Variants of a nanobody against a response regulatory domain-containing protein

The starting design is a nanobody (VHH) that sits against a response regulatory domain-containing protein, using all three CDRs and part of its framework to cover a strand and the neighbouring helices and loops.

Target sequence: MSDLLSGMRILVLEDEVLIAMDVEQLCRDNGAADVVVARNLAEIDTDRAAMEFQAAIVDVMLDGTSTLDFARHIHERNVPFVFASGYTDLDEIFAAFPDIAVIGKPYSGSDLVEAGAAAAGRRPA

Starting nanobody: QLQLVESGGGLVQAGGSMRLSCAASRNIDYYIMGWHRQAPGKQRELVAKIFLSHAYYADSVKGRFTISRDNTKNTVYLQMNSLKVEDTAVYYCAAWVAGSGDAYWGQGTQVTVSS

Folding the sequences together gives this model.
Amino acid sequence: MSDLLSGMRILVLEDEVLIAMDVEQLCRDNGAADVVVARNLAEIDTDRAAMEFQAAIVDVMLDGTSTLDFARHIHERNVPFVFASGYTDLDEIFAAFPDIAVIGKPYSGSDLVEAGAAAAGRRPA
Amino acid sequence: QLQLVESGGGLVQAGGSMRLSCAASRNIDYYIMGWHRQAPGKQRELVAKIFLSHAYYADSVKGRFTISRDNTKNTVYLQMNSLKVEDTAVYYCAAWVAGSGDAYWGQGTQVTVSS
Repeated sequence: MSDLLSGMRILVLEDEVLIAMDVEQLCRDNGAADVVVARNLAEIDTDRAAMEFQAAIVDVMLDGTSTLDFARHIHERNVPFVFASGYTDLDEIFAAFPDIAVIGKPYSGSDLVEAGAAAAGRRPA
Repeated sequence: QLQLVESGGGLVQAGGSMRLSCAASRNIDYYIMGWHRQAPGKQRELVAKIFLSHAYYADSVKGRFTISRDNTKNTVYLQMNSLKVEDTAVYYCAAWVAGSGDAYWGQGTQVTVSS
């Protein structure tokens, strides 16, 4: 549809396979230079993430583990991101990140991609 | 400059309902819109926020409050049901440009819940 994500390296922290595949494809269809999908926090180095990615889509709970500390680290380093959230997610994430969009279930890959683009200062035409 | 003007506050009996409105001076489609409140002697706290169609709520108001938006009117609403005395506060509309940290605030509207 557009070059909304043109030139960007996108990190996707998502343990639901079908959602991750949908998001990855949508990012590439919108011009992303690279998409890295991680299904748990052990697959990604926080310092590397802060240096290499122009945007991240961050599941609040990843493989049963909270991403709160990871999110704090990338937020402090001004990496744009959005949360993908389940119904019962922690109130402290809600309060700690007033400037970060939270996309709650049910959501589509396109909801997540649109929110991630907005976080990075990109707008659909 | 994004300007936000709240309305709809006032006095309401406990158990009652009230709807707050926040009129924005520009398109708000890609802002994170929210309601905060500040009770006397307390810190301002986030009550609800919405981005596109995705809303999130503080635990203290879940099931009682609903945030919504009408982008054709550049307006955000907070429907407050089953009101409690502890909901008494000045309610502020707020907007963030996603990822920027910059916020725009309204002037606030008083909600007083009597027992």

Numbering is sequential along each chain and follows no antibody scheme. In CDR2, Lys49 lies against target Phe94 and hydrogen-bonds to the backbone of target Phe97 and Ile100, while Phe51 covers the target's Ala101, Ala115 and Ala118. Binder His54 and Tyr56 meet the strand, Tyr30 of CDR1 reaches the target's C-terminal end, and Trp96 of CDR3 rests on the target's Pro98 and Asp99. The structures and binding effects described here are all computed, so experiments could tell a different story.

Each variant is made from, and compared with, the best design so far, called the template.

1. With H54N in CDR2, the variant scores below the starting design. Binder His54 lies against Ile103 of the target strand, whereas the asparagine variant cannot be placed with confidence. The smaller amide may cover that hydrophobic side chain less well than the imidazole ring does.

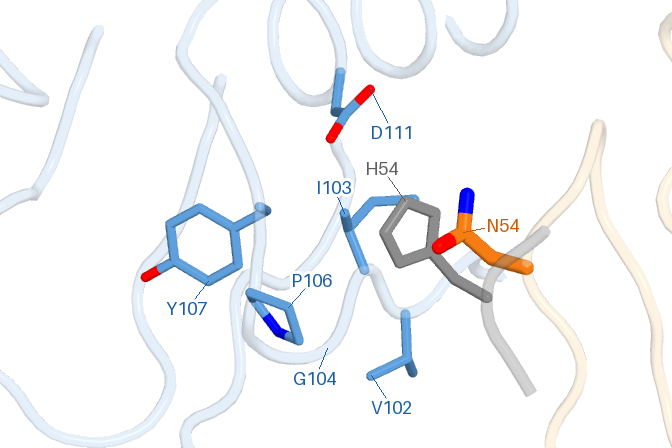
The H54N replacement near target Ile103, Gly104 and Asp111, with the old side chain in gray, the new one in orange and target residues in blue. Each close-up shows one of several predicted models, with close polar atoms joined by dashes; the discussion ignores those that don't recur across predictions.

2. The CDR1 replacement I32T makes the modelled interface deteriorate. Binder Ile32 contacts target Asp99, Ile100 and Ala101, where a loop runs into the strand. Threonine keeps the beta branch but is shorter and more polar. No reliable binding mode emerges, so the contacts cannot tell us which difference matters.

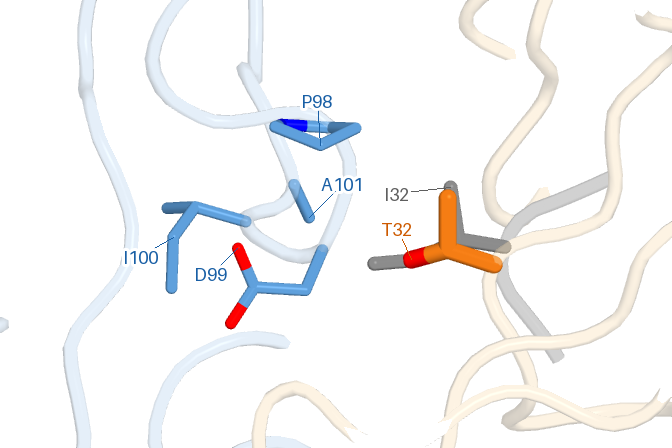
The I32T site beside target Asp99, Ile100 and Ala101.

3. H54T scores below the template. The histidine's contact with target Ile103 gives way to an uncertain placement of the nanobody. Two small polar residues have now fallen short here, which suggests that the reach or flat face of the ring is useful.

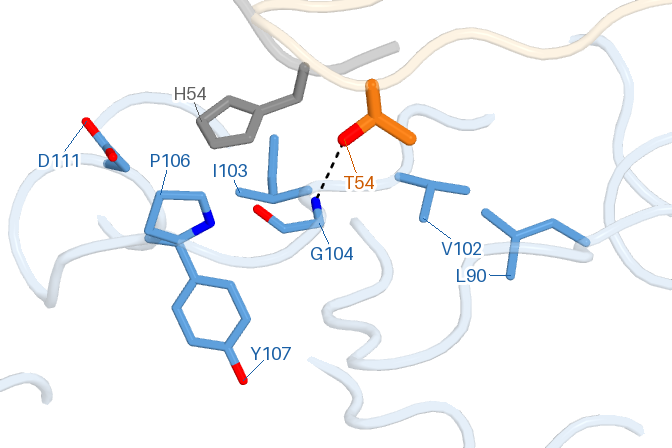
H54T, shown with target Val102, Ile103, Gly104 and Asp111.

4. With Y56L in CDR2, the modelled interface improves, and this variant becomes the template. Binder Tyr56 touches target Ser85, Phe94 and Val102; leucine keeps the latter two and exchanges the serine for target Leu90. Its partners are now all hydrophobic, and a compact aliphatic side chain probably suits that patch better than a long ring tipped with a hydroxyl.

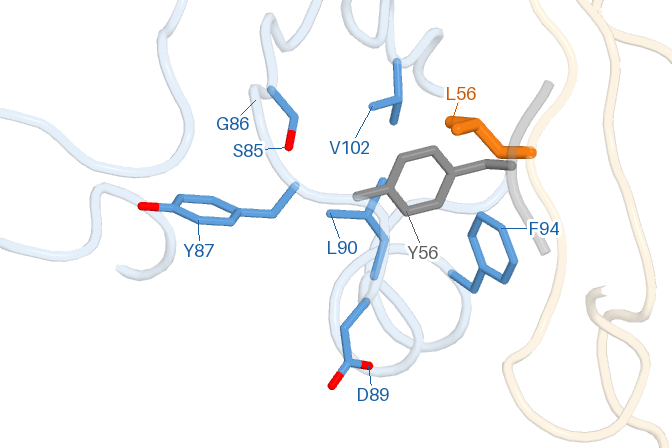
Y56L among target Ser85, Leu90, Phe94 and Val102.

5. W96K, in CDR3, scores below the template. The tryptophan rests on target Pro98 and Asp99, while the lysine finds no lasting partner, despite the nearby acid. The likely loss is a broad aromatic surface against the proline, which a flexible charged chain replaces poorly.

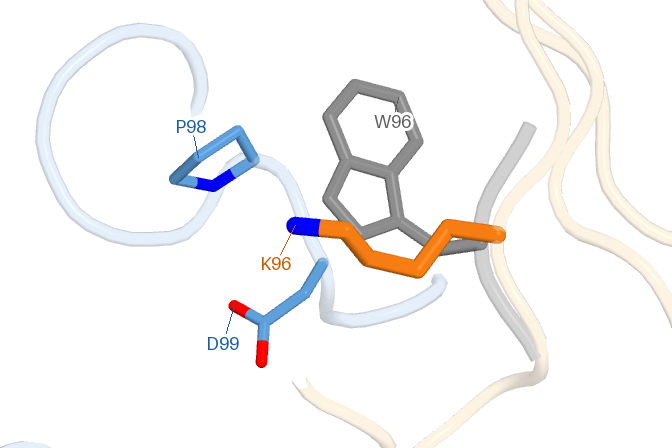
W96K next to target Pro98 and Asp99.

6. K49R, F51Y and A98G together score far below the template. Beforehand, binder Lys49 bonds to the target loop's backbone, Phe51 covers the alanine patch, and Ala98 only grazes the target. Afterwards the complex has no dependable arrangement. A guanidinium may not fit the lysine's site, and a hydroxyl could be costly to bury among alanines, but the blame cannot be assigned to any one replacement.

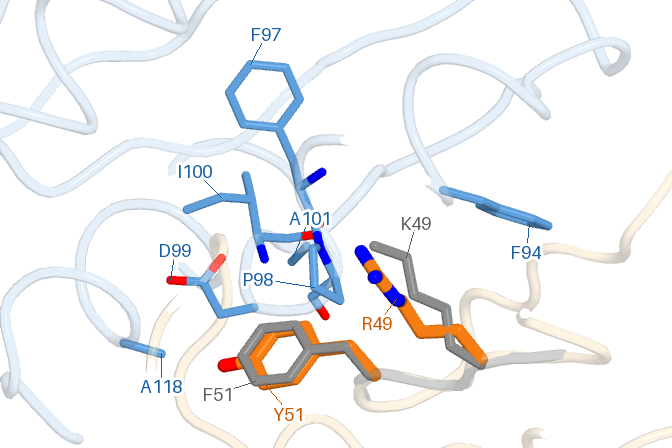
F51Y and K49R laid onto the earlier design's pose, with target Phe94, Phe97, Ile100, Ala101 and Ala118.

7. The modelled interface deteriorates with Y30Q in CDR1. In the template, binder Tyr30 lies against target Ala118, Arg123 and Pro124. Glutamine retains only the proline contact and hydrogen-bonds to target Glu114, while binder His54 gains a hydrogen bond to target Asp111. Those polar gains apparently do not repay the lost ring packing.

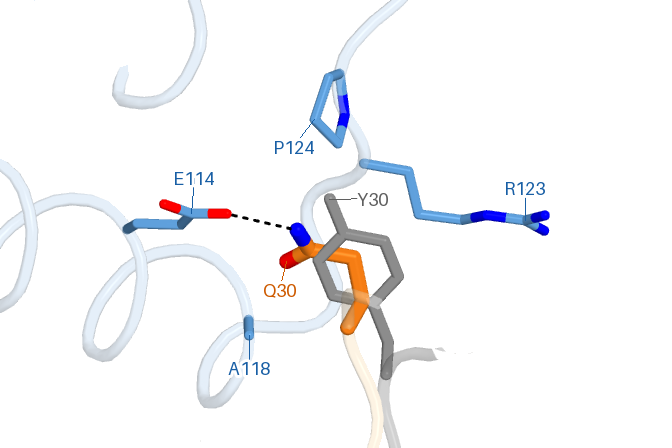
Y30Q with target Glu114, Ala118, Arg123 and Pro124.

8. Y30R scores far below the template. The tyrosine's packing on target Ala118, Arg123 and Pro124 has no trustworthy counterpart, because the variant's position is poorly defined. Arginine could in principle pair with target Glu114, but it would also bring positive charge close to target Arg123, which may compound the loss of the ring.

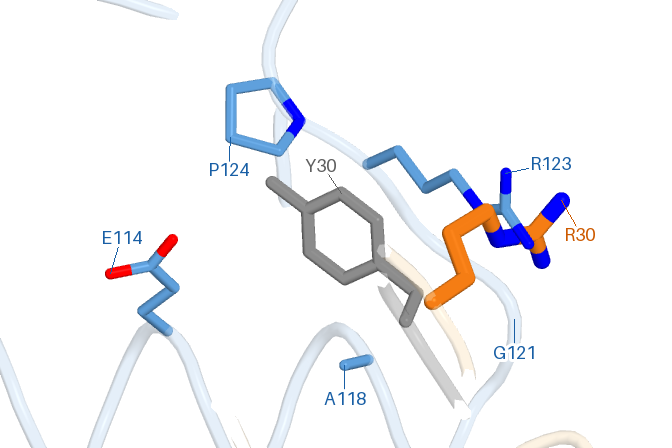
Y30R superimposed on the earlier design's pose, near target Glu114, Arg123 and Pro124.

9. When L56Y, W96R and G99V are combined, the modelled interface deteriorates sharply. In the template, binder Leu56 meets target Leu90, Phe94 and Val102, binder Trp96 covers target Pro98, and binder Gly99 shares a backbone hydrogen bond with target Asp99. The variant yields no convincing docked structure. Undoing the favorable leucine and again putting a cation at position 96 are both plausible causes; the valine's share is unknown.

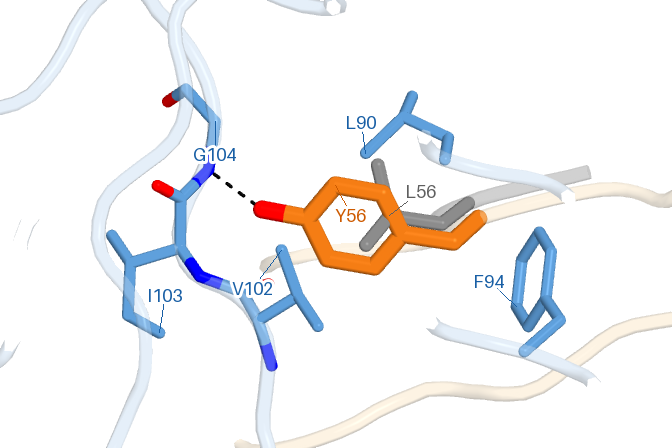
L56Y facing target Leu90, Phe94 and Val102.

10. G101A in CDR3 scores about level with the template and is not carried forward. Glycine and alanine alike only brush target Asp99, so the added methyl group seems to have little to gain or disturb at this edge of the interface.

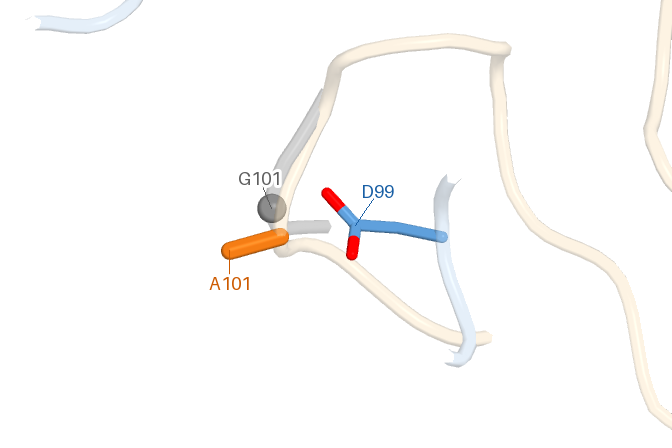
G101A alongside target Asp99.

11. I32V, Y57G and G99L together score above the template, and all three are carried forward. Binder Val32 keeps target Asp99 and Ala101 but no longer reaches Ile100, and binder position 57 hardly meets target Phe94 before or after. Binder Leu99 trades the glycine's backbone hydrogen bond for packing against target Ala120. Elsewhere, binder Leu46 picks up target Pro98, and binder His54 hydrogen-bonds to target Asp111. The new hydrophobic contact is an attractive explanation, although the three replacements cannot be separated here.

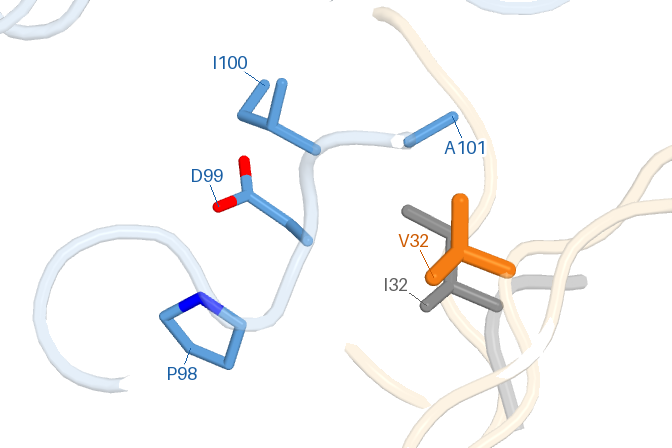
I32V beside target Asp99, Ile100 and Ala101.

12. With L52F in CDR2, the modelled interface deteriorates. The leucine only skims target Asp111 and Glu114. Phenylalanine presses more fully on Glu114, but binder His54 loses its hydrogen bond to the backbone of target Gly104. The larger ring may shift CDR2, making a contact with an acidic helix surface at the expense of a better one on the strand.

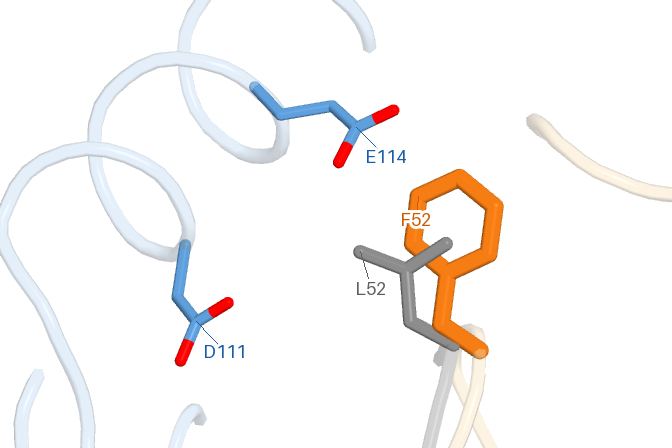
L52F opposite target Asp111 and Glu114.

13. Y31P in CDR1 scores far below the template. Binder Tyr31 makes only glancing contact with target Arg123, yet the proline variant has no well-defined place on the target. So slight a contact does not explain the drop. Proline restricts the backbone and removes its amide hydrogen, so it may distort the loop that presents binder Tyr30 and Val32.

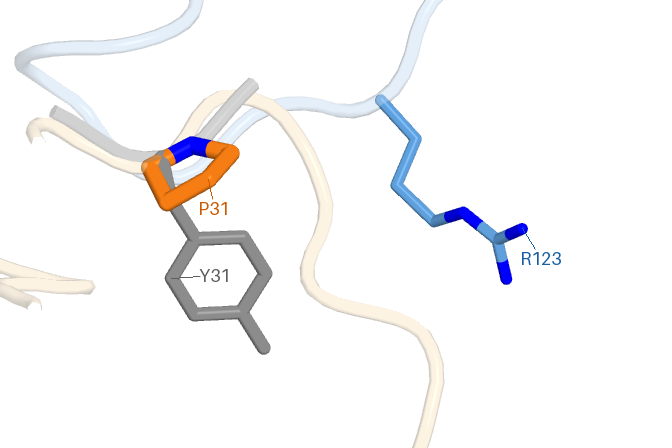
Y31P and target Arg123.

14. V32N leaves the modelled interface about as good as before, and the template keeps its valine. Asparagine has only a light touch on target Asp99 and Ala101, where valine packs. Binder Lys49 and Trp96 gain hydrogen bonds to the backbone of target Pro98 and Asp99, respectively, and binder Leu99 reaches target Asn78. In exchange, binder Tyr30 leaves target Ala118, binder Trp96 leaves target Pro98, and binder Asp59 loses its backbone hydrogen bond to target Asp91. Gains and losses appear to cancel, so polarity alone does not account for the earlier threonine result.

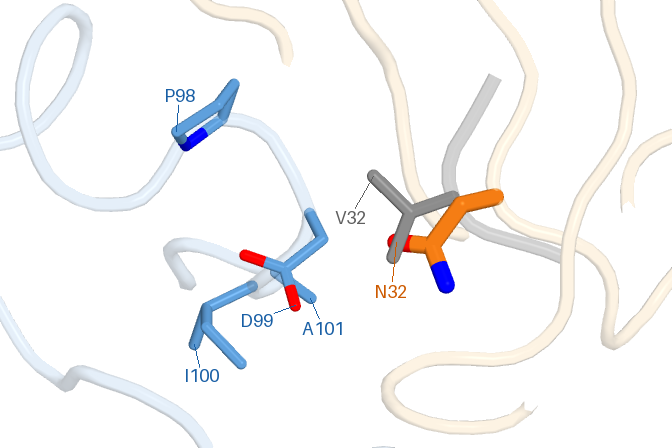
V32N with target Pro98, Asp99, Ile100 and Ala101.

15. W96Y improves the modelled interface and joins the template. Tyrosine rests on target Pro98 and Asp99 just as tryptophan does, while binder Tyr30 and Ala98 lose their contacts with target Ala118 and Ala119, respectively. These changes do not explain the gain. Set beside the lysine variant, the result suggests that this site favors an aromatic face and that a single ring is enough.

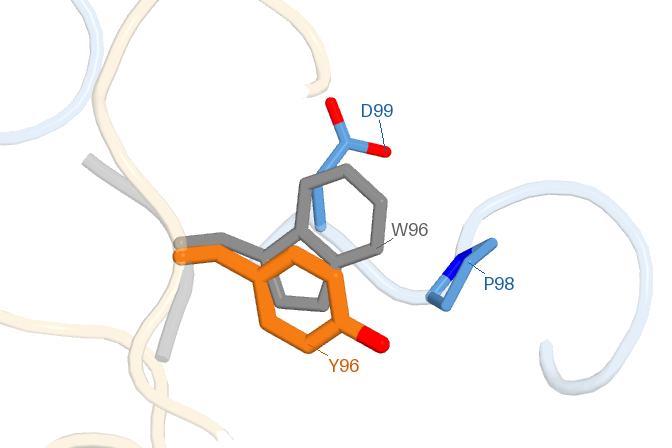
W96Y against target Pro98 and Asp99.

16. The combination of H54N, G57Y and L99G scores far below the template. Binder Asn54 still touches target Ile103 but lacks the histidine's hydrogen bonds to target Asp111 and the Gly104 backbone. Binder Gly99 gives up the leucine's packing on target Pro80 and Ala120, and binder position 57 remains marginal. Binder Leu56 and Asp59 also lose target Leu90 and Asp91, though binder Tyr30 and Ala98 regain target Arg123 and Ala119. The losses at positions 54 and 99 look the likeliest causes, but only H54N has been tested alone.

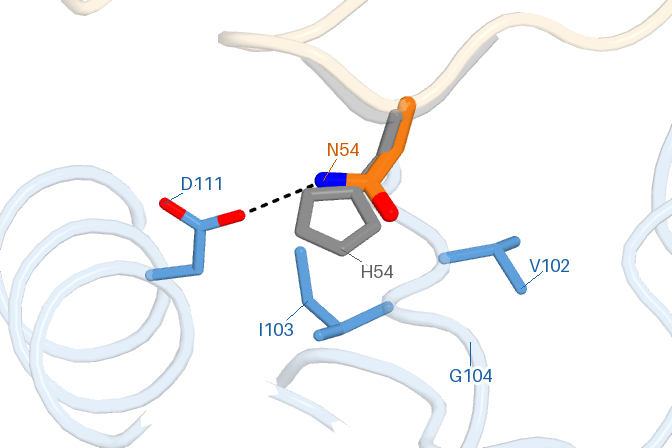
H54N near target Val102, Ile103, Gly104 and Asp111.

17. On the current template, Y30R makes the modelled interface deteriorate severely. Binder Tyr30 now lies against target Glu114 and Pro124, and with arginine the nanobody again cannot be positioned reliably. The same result in two backgrounds suggests that the nearby glutamate does not make this a good site for a cation.

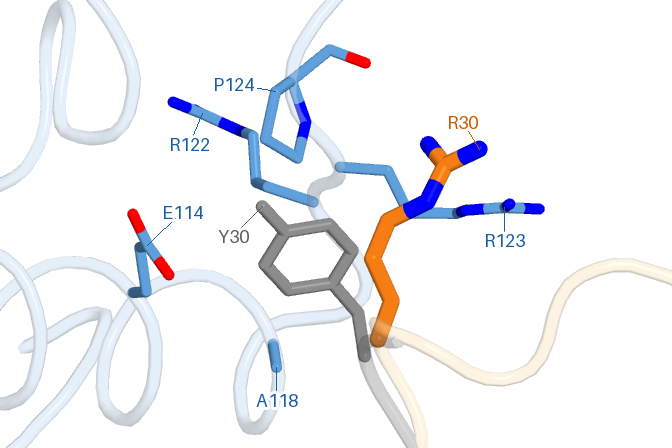
Y30R overlaid on the earlier design's pose, with target Glu114, Arg122, Arg123 and Pro124.

The best design overall is variant 15, which carries I32V, Y56L, Y57G, W96Y and G99L. It scores far above the starting design, and its interface is predicted with moderate confidence.

Final nanobody: QLQLVESGGGLVQAGGSMRLSCAASRNIDYYVMGWHRQAPGKQRELVAKIFLSHALGADSVKGRFTISRDNTKNTVYLQMNSLKVEDTAVYYCAAYVALSGDAYWGQGTQVTVSS

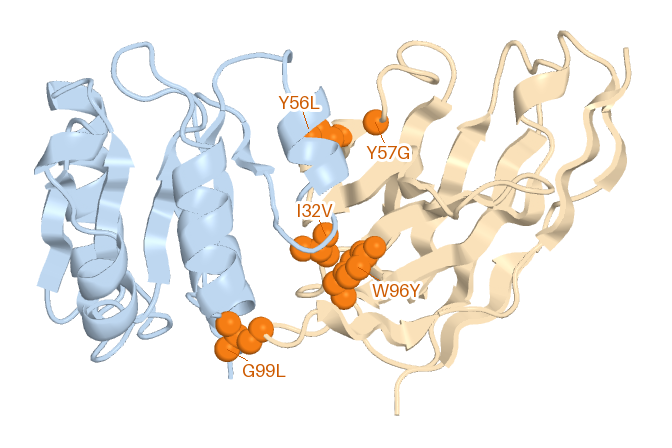
The whole final complex, with the target in pale blue, the binder in pale orange and the side chains that differ from the start as orange spheres.

For this target, the predictions favor an interface centred on CDR2. Binder position 56 does better with leucine than tyrosine against target Leu90, Phe94 and Val102. Position 54 prefers histidine, which can both cover target Ile103 and hydrogen-bond to target Gly104 and Asp111. Binder Lys49, bonded to the target loop's backbone, and Phe51, over the alanine patch, look worth keeping, although they are changed only in combination.

Around that centre, the predictions favor tyrosines at binder positions 30 and 96, each lying on a target proline. Binder Val32, Gly57 and Leu99 are supported as a set, with the leucine reaching target Pro80 and Ala120, and position 32 also tolerates asparagine. The binder replacements to avoid are positive charges at 30 or 96, glutamine at 30, small polar residues at 54, threonine at 32, phenylalanine at 52 and proline at 31.